# Redesigning a nanobody against a Streptomyces acyl carrier protein

The target is a putative acyl carrier protein from Streptomyces: MSTFTLDDLRTMLREGAGVDDSVDLDVPILDTPFSSLGYDSLAMLEIAARIEQQLGVHVPDELVERLTTPRAVLEYVGRHLAEVA

The starting nanobody, numbered sequentially like the target: QVQLQESGGGLVQAGGSLRLSCAASGSSVSDYVMDWDRQAPGKQRELVATIFTDGDTYYADSVKGRFTISRDNAKNTVYLQMNSLKPEDTAVYYCNALLVGEYGPSAAYWGQGTQVTVSS

The two are predicted to dock like this:
Amino acid sequence: MSTFTLDDLRTMLREGAGVDDSVDLDVPILDTPFSSLGYDSLAMLEIAARIEQQLGVHVPDELVERLTTPRAVLEYVGRHLAEVA
Amino acid sequence: QVQLQESGGGLVQAGGSLRLSCAASGSSVSDYVMDWDRQAPGKQRELVATIFTDGDTYYADSVKGRFTISRDNAKNTVYLQMNSLKPEDTAVYYCNALLVGEYGPSAAYWGQGTQVTVSS
Repeated sequence: MSTFTLDDLRTMLREGAGVDDSVDLDVPILDTPFSSLGYDSLAMLEIAARIEQQLGVHVPDELVERLTTPRAVLEYVGRHLAEVA
Repeated sequence: QVQLQESGGGLVQAGGSLRLSCAASGSSVSDYVMDWDRQAPGKQRELVATIFTDGDTYYADSVKGRFTISRDNAKNTVYLQMNSLKPEDTAVYYCNALLVGEYGPSAAYWGQGTQVTVSS
């Protein structure tokens, strides 16, 4: 089973949208809202596009607003990687 | 560990409704990503509906607007309300519990399945 970890998401956040100078992504962030980490809806649309490009998991634009924490993203992607594989 | 038992399947005419239940024991359903999947003869299993740990839901396009997943934590049970049923909904329906953490999925538990047959 392919997997997608919090560290994988950290990498996408750094490479795609970047990291606010005041934010440390290496602390526990699993349940921290993306908005509290400095990511707006436009940034999250870019992350969703990277997920689809790299993992083949479709993320509808209307769903992006509901994936408010890293946990929500890992749950959605993890479930859908099992389906794709 | 969680044990899952589906019920509520049966034979129904096209346009009818059924409600499937997935009763859980051993662990709380609220700790898992809970799915309904289905498999028709000769086809691959497909995801039908999901309820995530925060209570948000997701539906396959083929069932949107017709099916509703819900969770009753007091009864430790997940439901699938199926309305406007079509013959192509005929399948064995499976309940699944998926444990997902910071390292991704770590455990999956399946029920035995319940048959839904939709006649025209």

Every structure and change in binding described here comes from computation, not measurement.

## 1. V100L, E102Q and G104N

What these CDR3 swaps do to predicted binding, relative to the starting template, is reduce it sharply. In the template, V100 rests against the target's L74 and E75, E102 makes a backbone-to-backbone hydrogen bond with target L6, and G104 skims the target's N-terminus. The variant cannot be placed reliably, so its contacts offer no explanation.

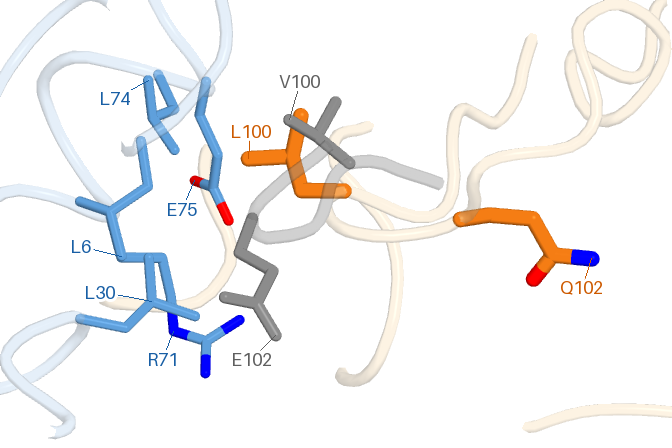
V100L and E102Q overlaid on the template's pose near target L6, L74 and E75, with old side chains gray, new ones orange and target residues blue. The close-ups each come from a single predicted structure, whose polar contacts are dashed; a bond that most other predictions lack is treated as absent in the text.

## 2. T50D, F52H and G104T

Carrying these swaps, the binder forms a far weaker predicted interaction than the template does. D50 leans on target R79, which T50 only grazed. H52 hydrogen-bonds to target E75 but gives up the phenylalanine's contact with target Y76, while T104 falls away from the target.

The binder also shifts, and E102 gains a salt bridge to target R10 but loses its backbone bond to L6. The new polar contacts apparently cannot pay for the disruption.

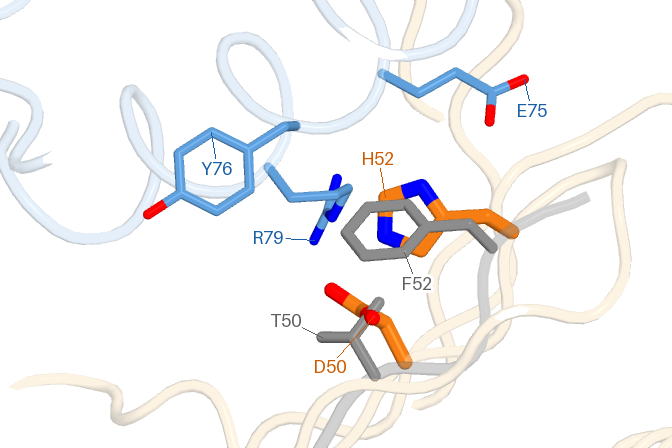
F52H and T50D beside target E75, Y76 and R79.

## 3. Y58F, G101T and A108Q

This variant is predicted to bind better, and it becomes the template. Without its hydroxyl, CDR2 residue 58 trades the target's H80 for L63 while staying against Y76, a greasy setting that should suit phenylalanine. T101 only brushes target L74, as the glycine did, and Q108 newly grazes target A82. The binder's L47 also gains a backbone hydrogen bond to target E83. No single swap can claim the gain.

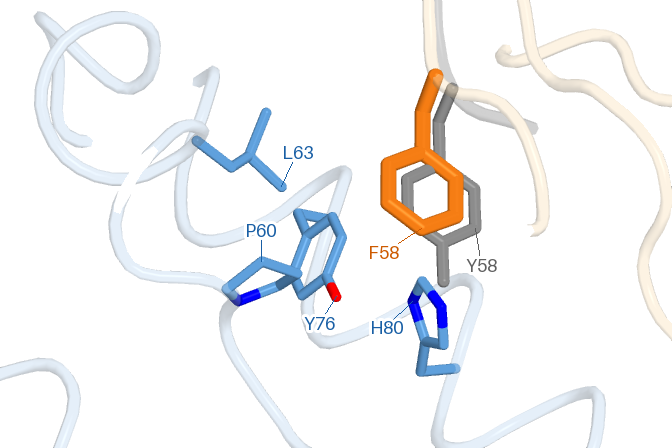
Y58F among target P60, L63, Y76 and H80.

## 4. F52L

What F52L does to predicted binding is improve it, so the swap joins the template. The CDR2 phenylalanine lay against the target's E75 and Y76, whereas leucine sits against A72. The binder's F58 now also reaches target R66 and L67, suggesting that the smaller side chain lets the loop settle more snugly. In the framework, D37 no longer sits close to the like-charged target E83, though L47 loses its bond to that residue.

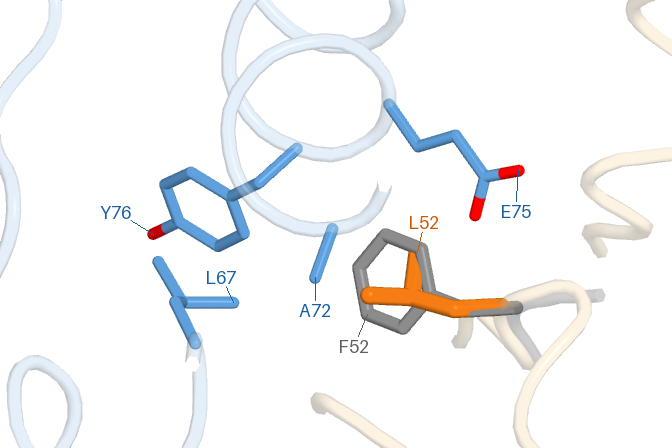
F52L with target L67, A72, E75 and Y76.

## 5. T57V, L98H and P105L

With these swaps, the modelled interaction is weaker than the template's. V57 keeps the backbone hydrogen bond to target R66, and H98 still lies against target R79. The visible loss is further along CDR3, where P105 nestled against the target's M1, T3 and G78 and leucine merely brushes T3. The binder's Y103 also loses a backbone bond to T3. Proline's rigid ring may help shape this loop, though it is not tested alone.

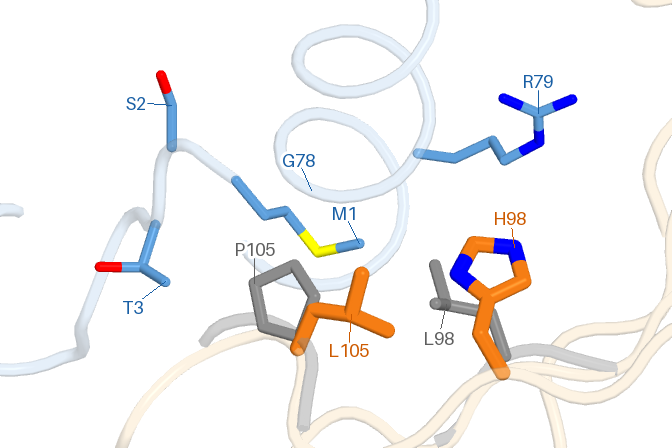
P105L and L98H near target M1, T3, G78 and R79.

## 6. D31S

The D31S variant is expected to bind about as well as the template, which stays unchanged. Neither side chain makes lasting contact with the target from this CDR1 position, which probably explains why removing the charge matters so little.

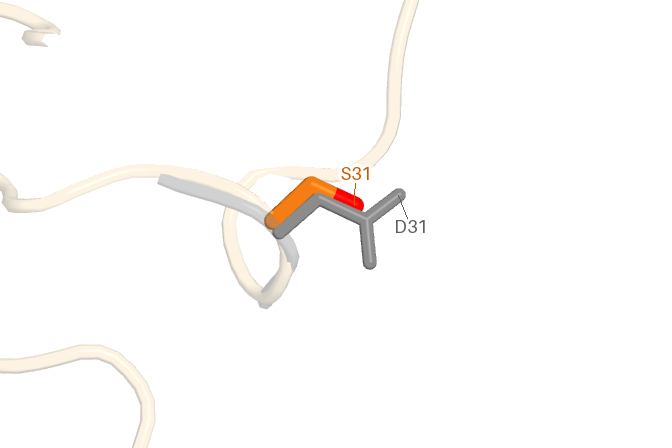
D31S, with no target residue close enough to draw.

## 7. F58W, L98A and G104A

The predicted effect of these swaps is a large drop in binding. F58 touched the target's L63, R66, L67 and Y76, but the bulkier tryptophan keeps only Y76 and adds H80. Alanine hardly reaches target R79, which L98 covered, and A104 loses glycine's light touch on the N-terminus. The binder shifts, and its E102 and Y103 lose their backbone bonds to the target, so both CDR2 and CDR3 suffer.

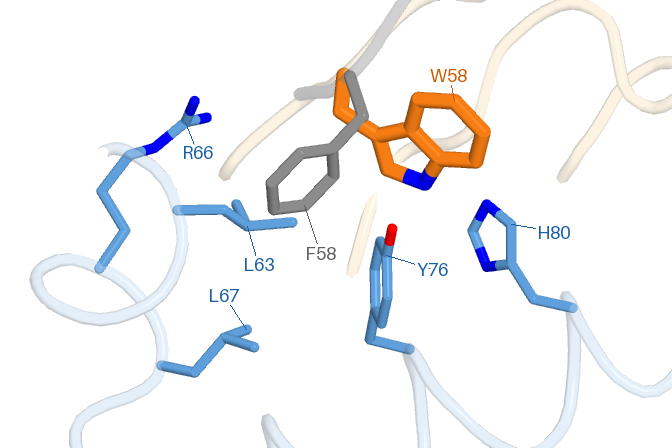
F58W with target L63, R66, L67, Y76 and H80.

## 8. T57S

Carrying T57S, the binder forms a predicted interaction that roughly matches the template's, and the threonine stays. Both residues hydrogen-bond to target R66 through the backbone, as valine did earlier, so this contact seems to ask little of the side chain.

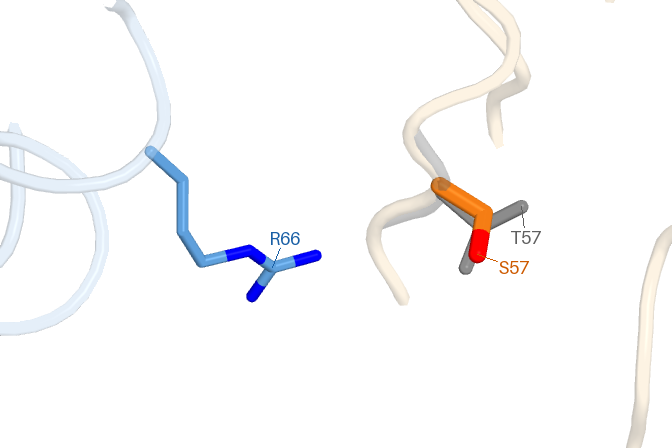
T57S beside target R66.

## 9. L98Y

The L98Y variant binds far worse, according to the prediction. Locally it looks attractive: tyrosine keeps leucine's contact with target R79, adds one with G78 and hydrogen-bonds to G78's backbone. But the binder's P105 loses its own hold on G78, and Y103 loses its bond to target T3. The large ring probably crowds out the rest of CDR3.

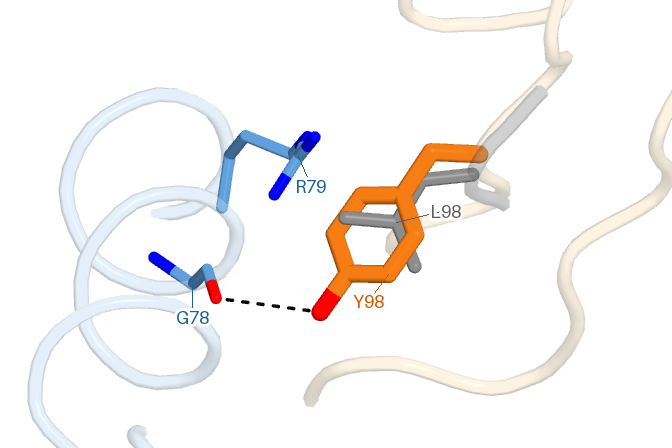
L98Y against target G78 and R79.

## 10. S28F, D56V, F58Y and L99R

Together, these swaps improve predicted binding, and all are carried into the template. The restored tyrosine at 58 keeps the target's L63 and Y76, gives up R66 and L67, and both touches and hydrogen-bonds to H80. V56 still leans on target R66, without aspartate's salt bridge. Positions 28 and 99 make no lasting target contact before or after.

The bond to H80 may help, but other contacts fade, including that of the binder's Y103 with target T3. The contacts do not fully explain the gain.

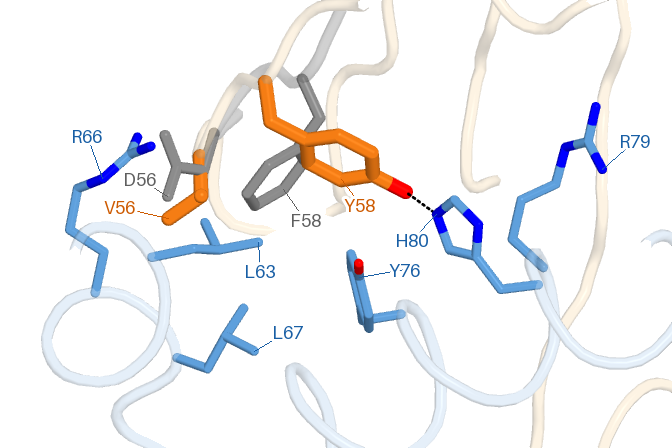
F58Y and D56V with target L63, R66, Y76 and H80.

## 11. T53N, Y58V and V100L

This variant's modelled interaction is much weaker than the template's. T53 held target E75 through both backbone and side-chain hydrogen bonds. Asparagine keeps only the backbone bond and leans on target R71. V58 still touches target L63 and Y76 but cannot supply the bond to H80. L100 keeps valine's partners, although the binder's E102 and P105 slip off target L30 and G78. The lost hydrogen bonds are plausible culprits.

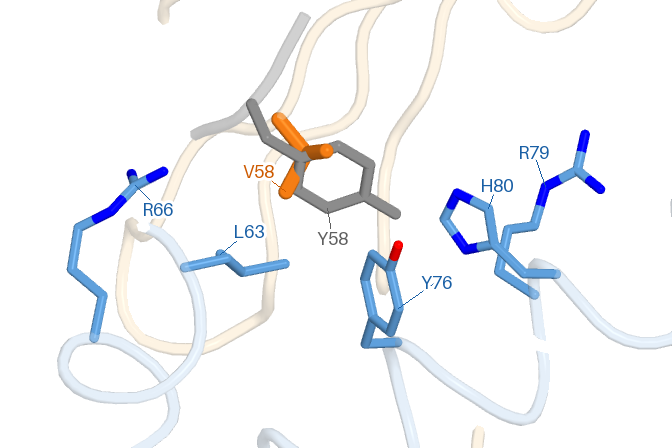
Y58V with target L63, Y76 and H80.

## 12. L98V, Y103A and G104E

These CDR3 swaps are computed to make binding far worse. The shorter valine only grazes target R79, and residues 103 and 104 give up their light contacts with the N-terminus. The damage spreads: E102 loses its backbone bond to target L6, L52 leaves target A72, and Y58 loses its bond to target H80. That bond to L6 has vanished before when G104 changed, hinting that the loop needs glycine's flexibility.

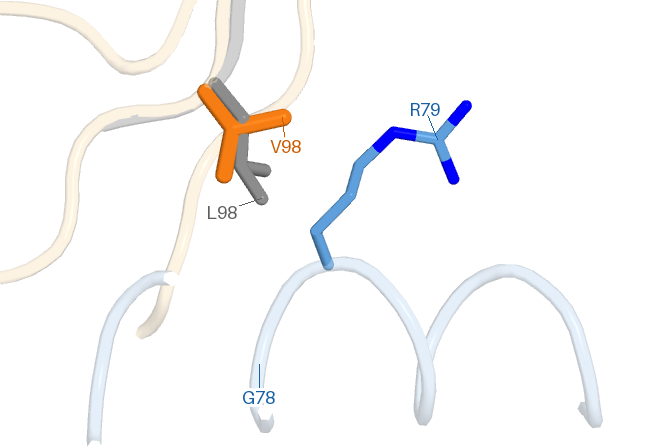
L98V beside target G78 and R79.

## 13. L52F, N96W and E102L

What these swaps do to predicted binding is reduce it greatly. W96 lies against the target's R79 and A82, where asparagine hardly reached R79. L102 preserves the backbone bond to target L6 but loses L30. F52 leaves target A72 for E75 and Y76, while the binder's Y58 loses both Y76 and its bond to H80. This fits the earlier F52L result: rings at 52 and 58 may compete for room around target Y76.

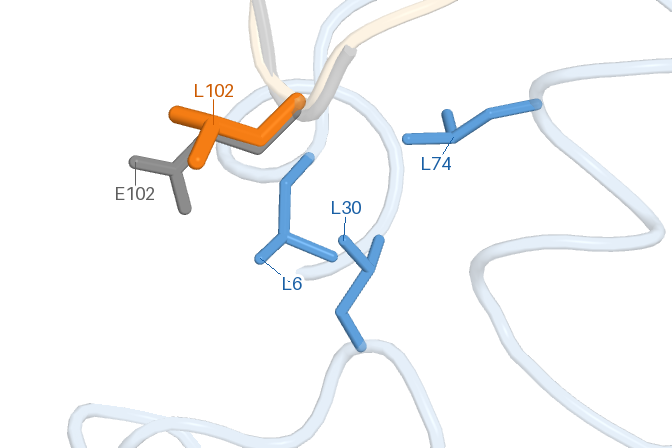
E102L with target L6, L30 and L74.

## 14. L98G

Carrying L98G, the binder forms a weaker predicted interaction than the template does. Glycine has no side chain to lay against target R79, and that contact disappears with no other evident loss. Taken with L98Y, this suggests that the site wants enough bulk to reach the arginine without crowding its neighbours.

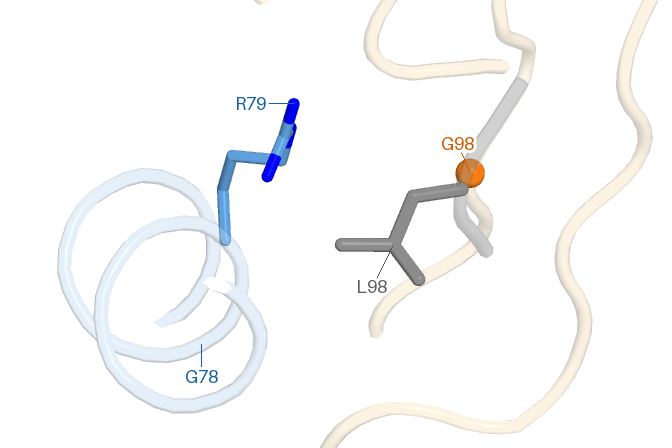
L98G near target G78 and R79.

## 15. D35Y, Y103F and G104L

This variant is predicted to bind far worse than the template. D35 in CDR1 formed a salt bridge with target R79. Tyrosine still touches the arginine and hydrogen-bonds to the backbone of target E75, but has no charge to offer. F103 and L104 come away from the N-terminus, while the binder's L98, E102 and P105 lose their contact with R79, backbone bond to L6 and contact with G78, respectively. The lost charge pair and the disturbed CDR3 could both contribute.

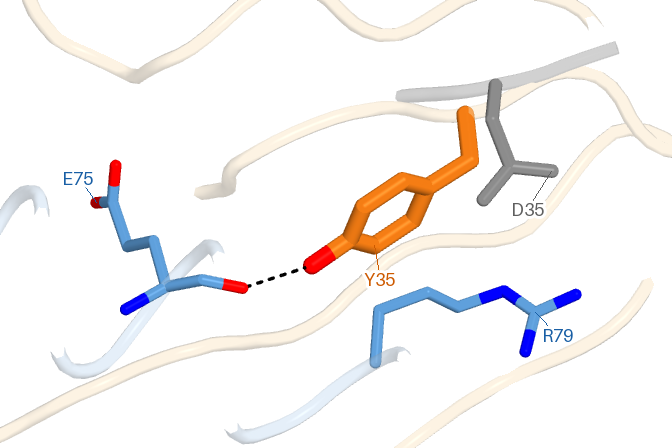
D35Y with target E75 and R79.

## 16. V33N, N96E, V100Q and E102W

The computed effect of these swaps is a steep fall in binding. They replace the valines resting on target E75 with polar amides, put an acid near target R79, and set a large ring beside target L6. No dependable binding arrangement emerges, so the cause remains open.

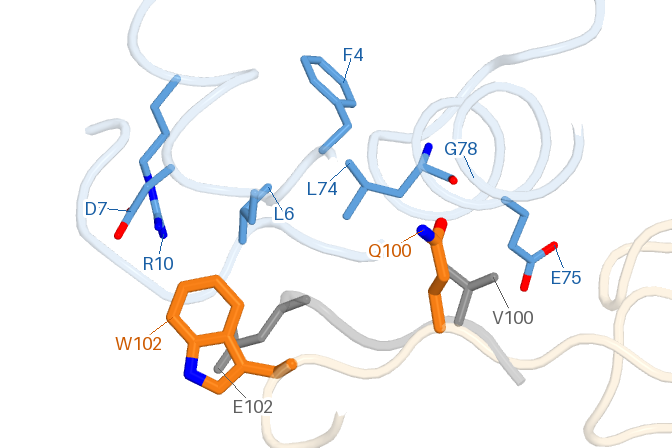
E102W and V100Q overlaid on the template's pose near target L6, R10, L74 and E75.

## 17. L52A, Y58S, Y103W and G104N

With these swaps, the predicted interaction is far weaker than the template's. A52 leaves target A72 and only brushes E75, while S58 gives up tyrosine's packing and hydrogen bond to skim target R79 and H80. W103 finds target P28, and N104 loses touch with the target. The binder shifts, breaking the backbone bonds from T57 to target R66 and from E102 to target L6. The small residues probably leave CDR2 with too little grip.

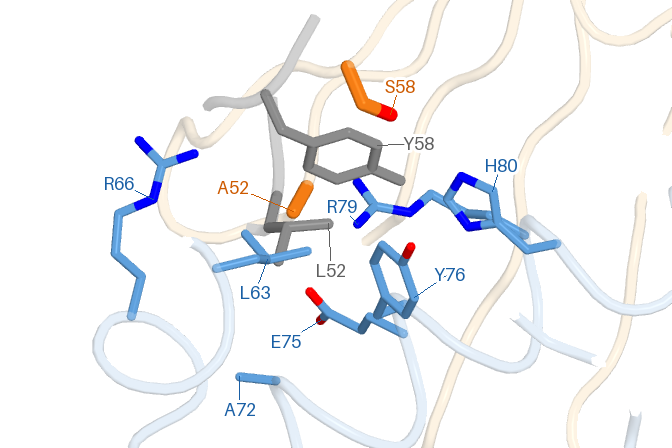
Y58S and L52A with target L63, A72, E75, Y76 and H80.

## What the predictions favor

The best design is variant 10, which carries S28F, F52L, D56V, L99R, G101T and A108Q relative to the start. It is predicted to bind far better than the starting nanobody, with a confidently modelled interface.

Its sequence is: QVQLQESGGGLVQAGGSLRLSCAASGSFVSDYVMDWDRQAPGKQRELVATILTDGVTYYADSVKGRFTISRDNAKNTVYLQMNSLKPEDTAVYYCNALRVTEYGPSAQYWGQGTQVTVSS

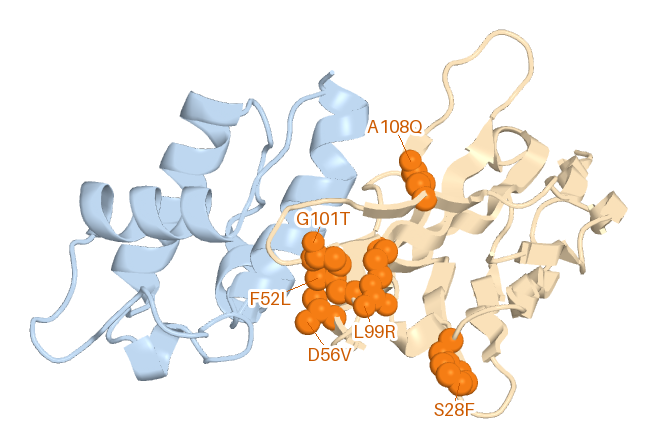
The final complex, with the target pale blue, the binder pale orange and the changed side chains as orange spheres.

The predictions favor a binder that grips the target helix bearing E75 and R79. Acidic D35 and D37 pair with R79, although D37 also sits near the target's like-charged E83. A medium-sized hydrophobe, L98, covers the arginine, and both glycine and tyrosine do worse there. Around target E75, the design keeps compact V33 and V100 for packing and T53 for hydrogen bonds.

In CDR2, leucine is preferred to phenylalanine at 52, the only gain traced to a single swap. Tyrosine or phenylalanine at 58 suits the target's L63 and Y76, while larger and smaller residues appear only in poorer variants. Position 57 binds target R66 through its backbone and tolerates serine.

In CDR3, the predictions favor preserving E102's backbone bond to target L6 and P105's contact with target G78. Replacing G104 looks risky: every variant that does so is predicted to bind far worse, though always with other swaps present. Above all, avoid bulk that adds a local contact while displacing the rest of the loop.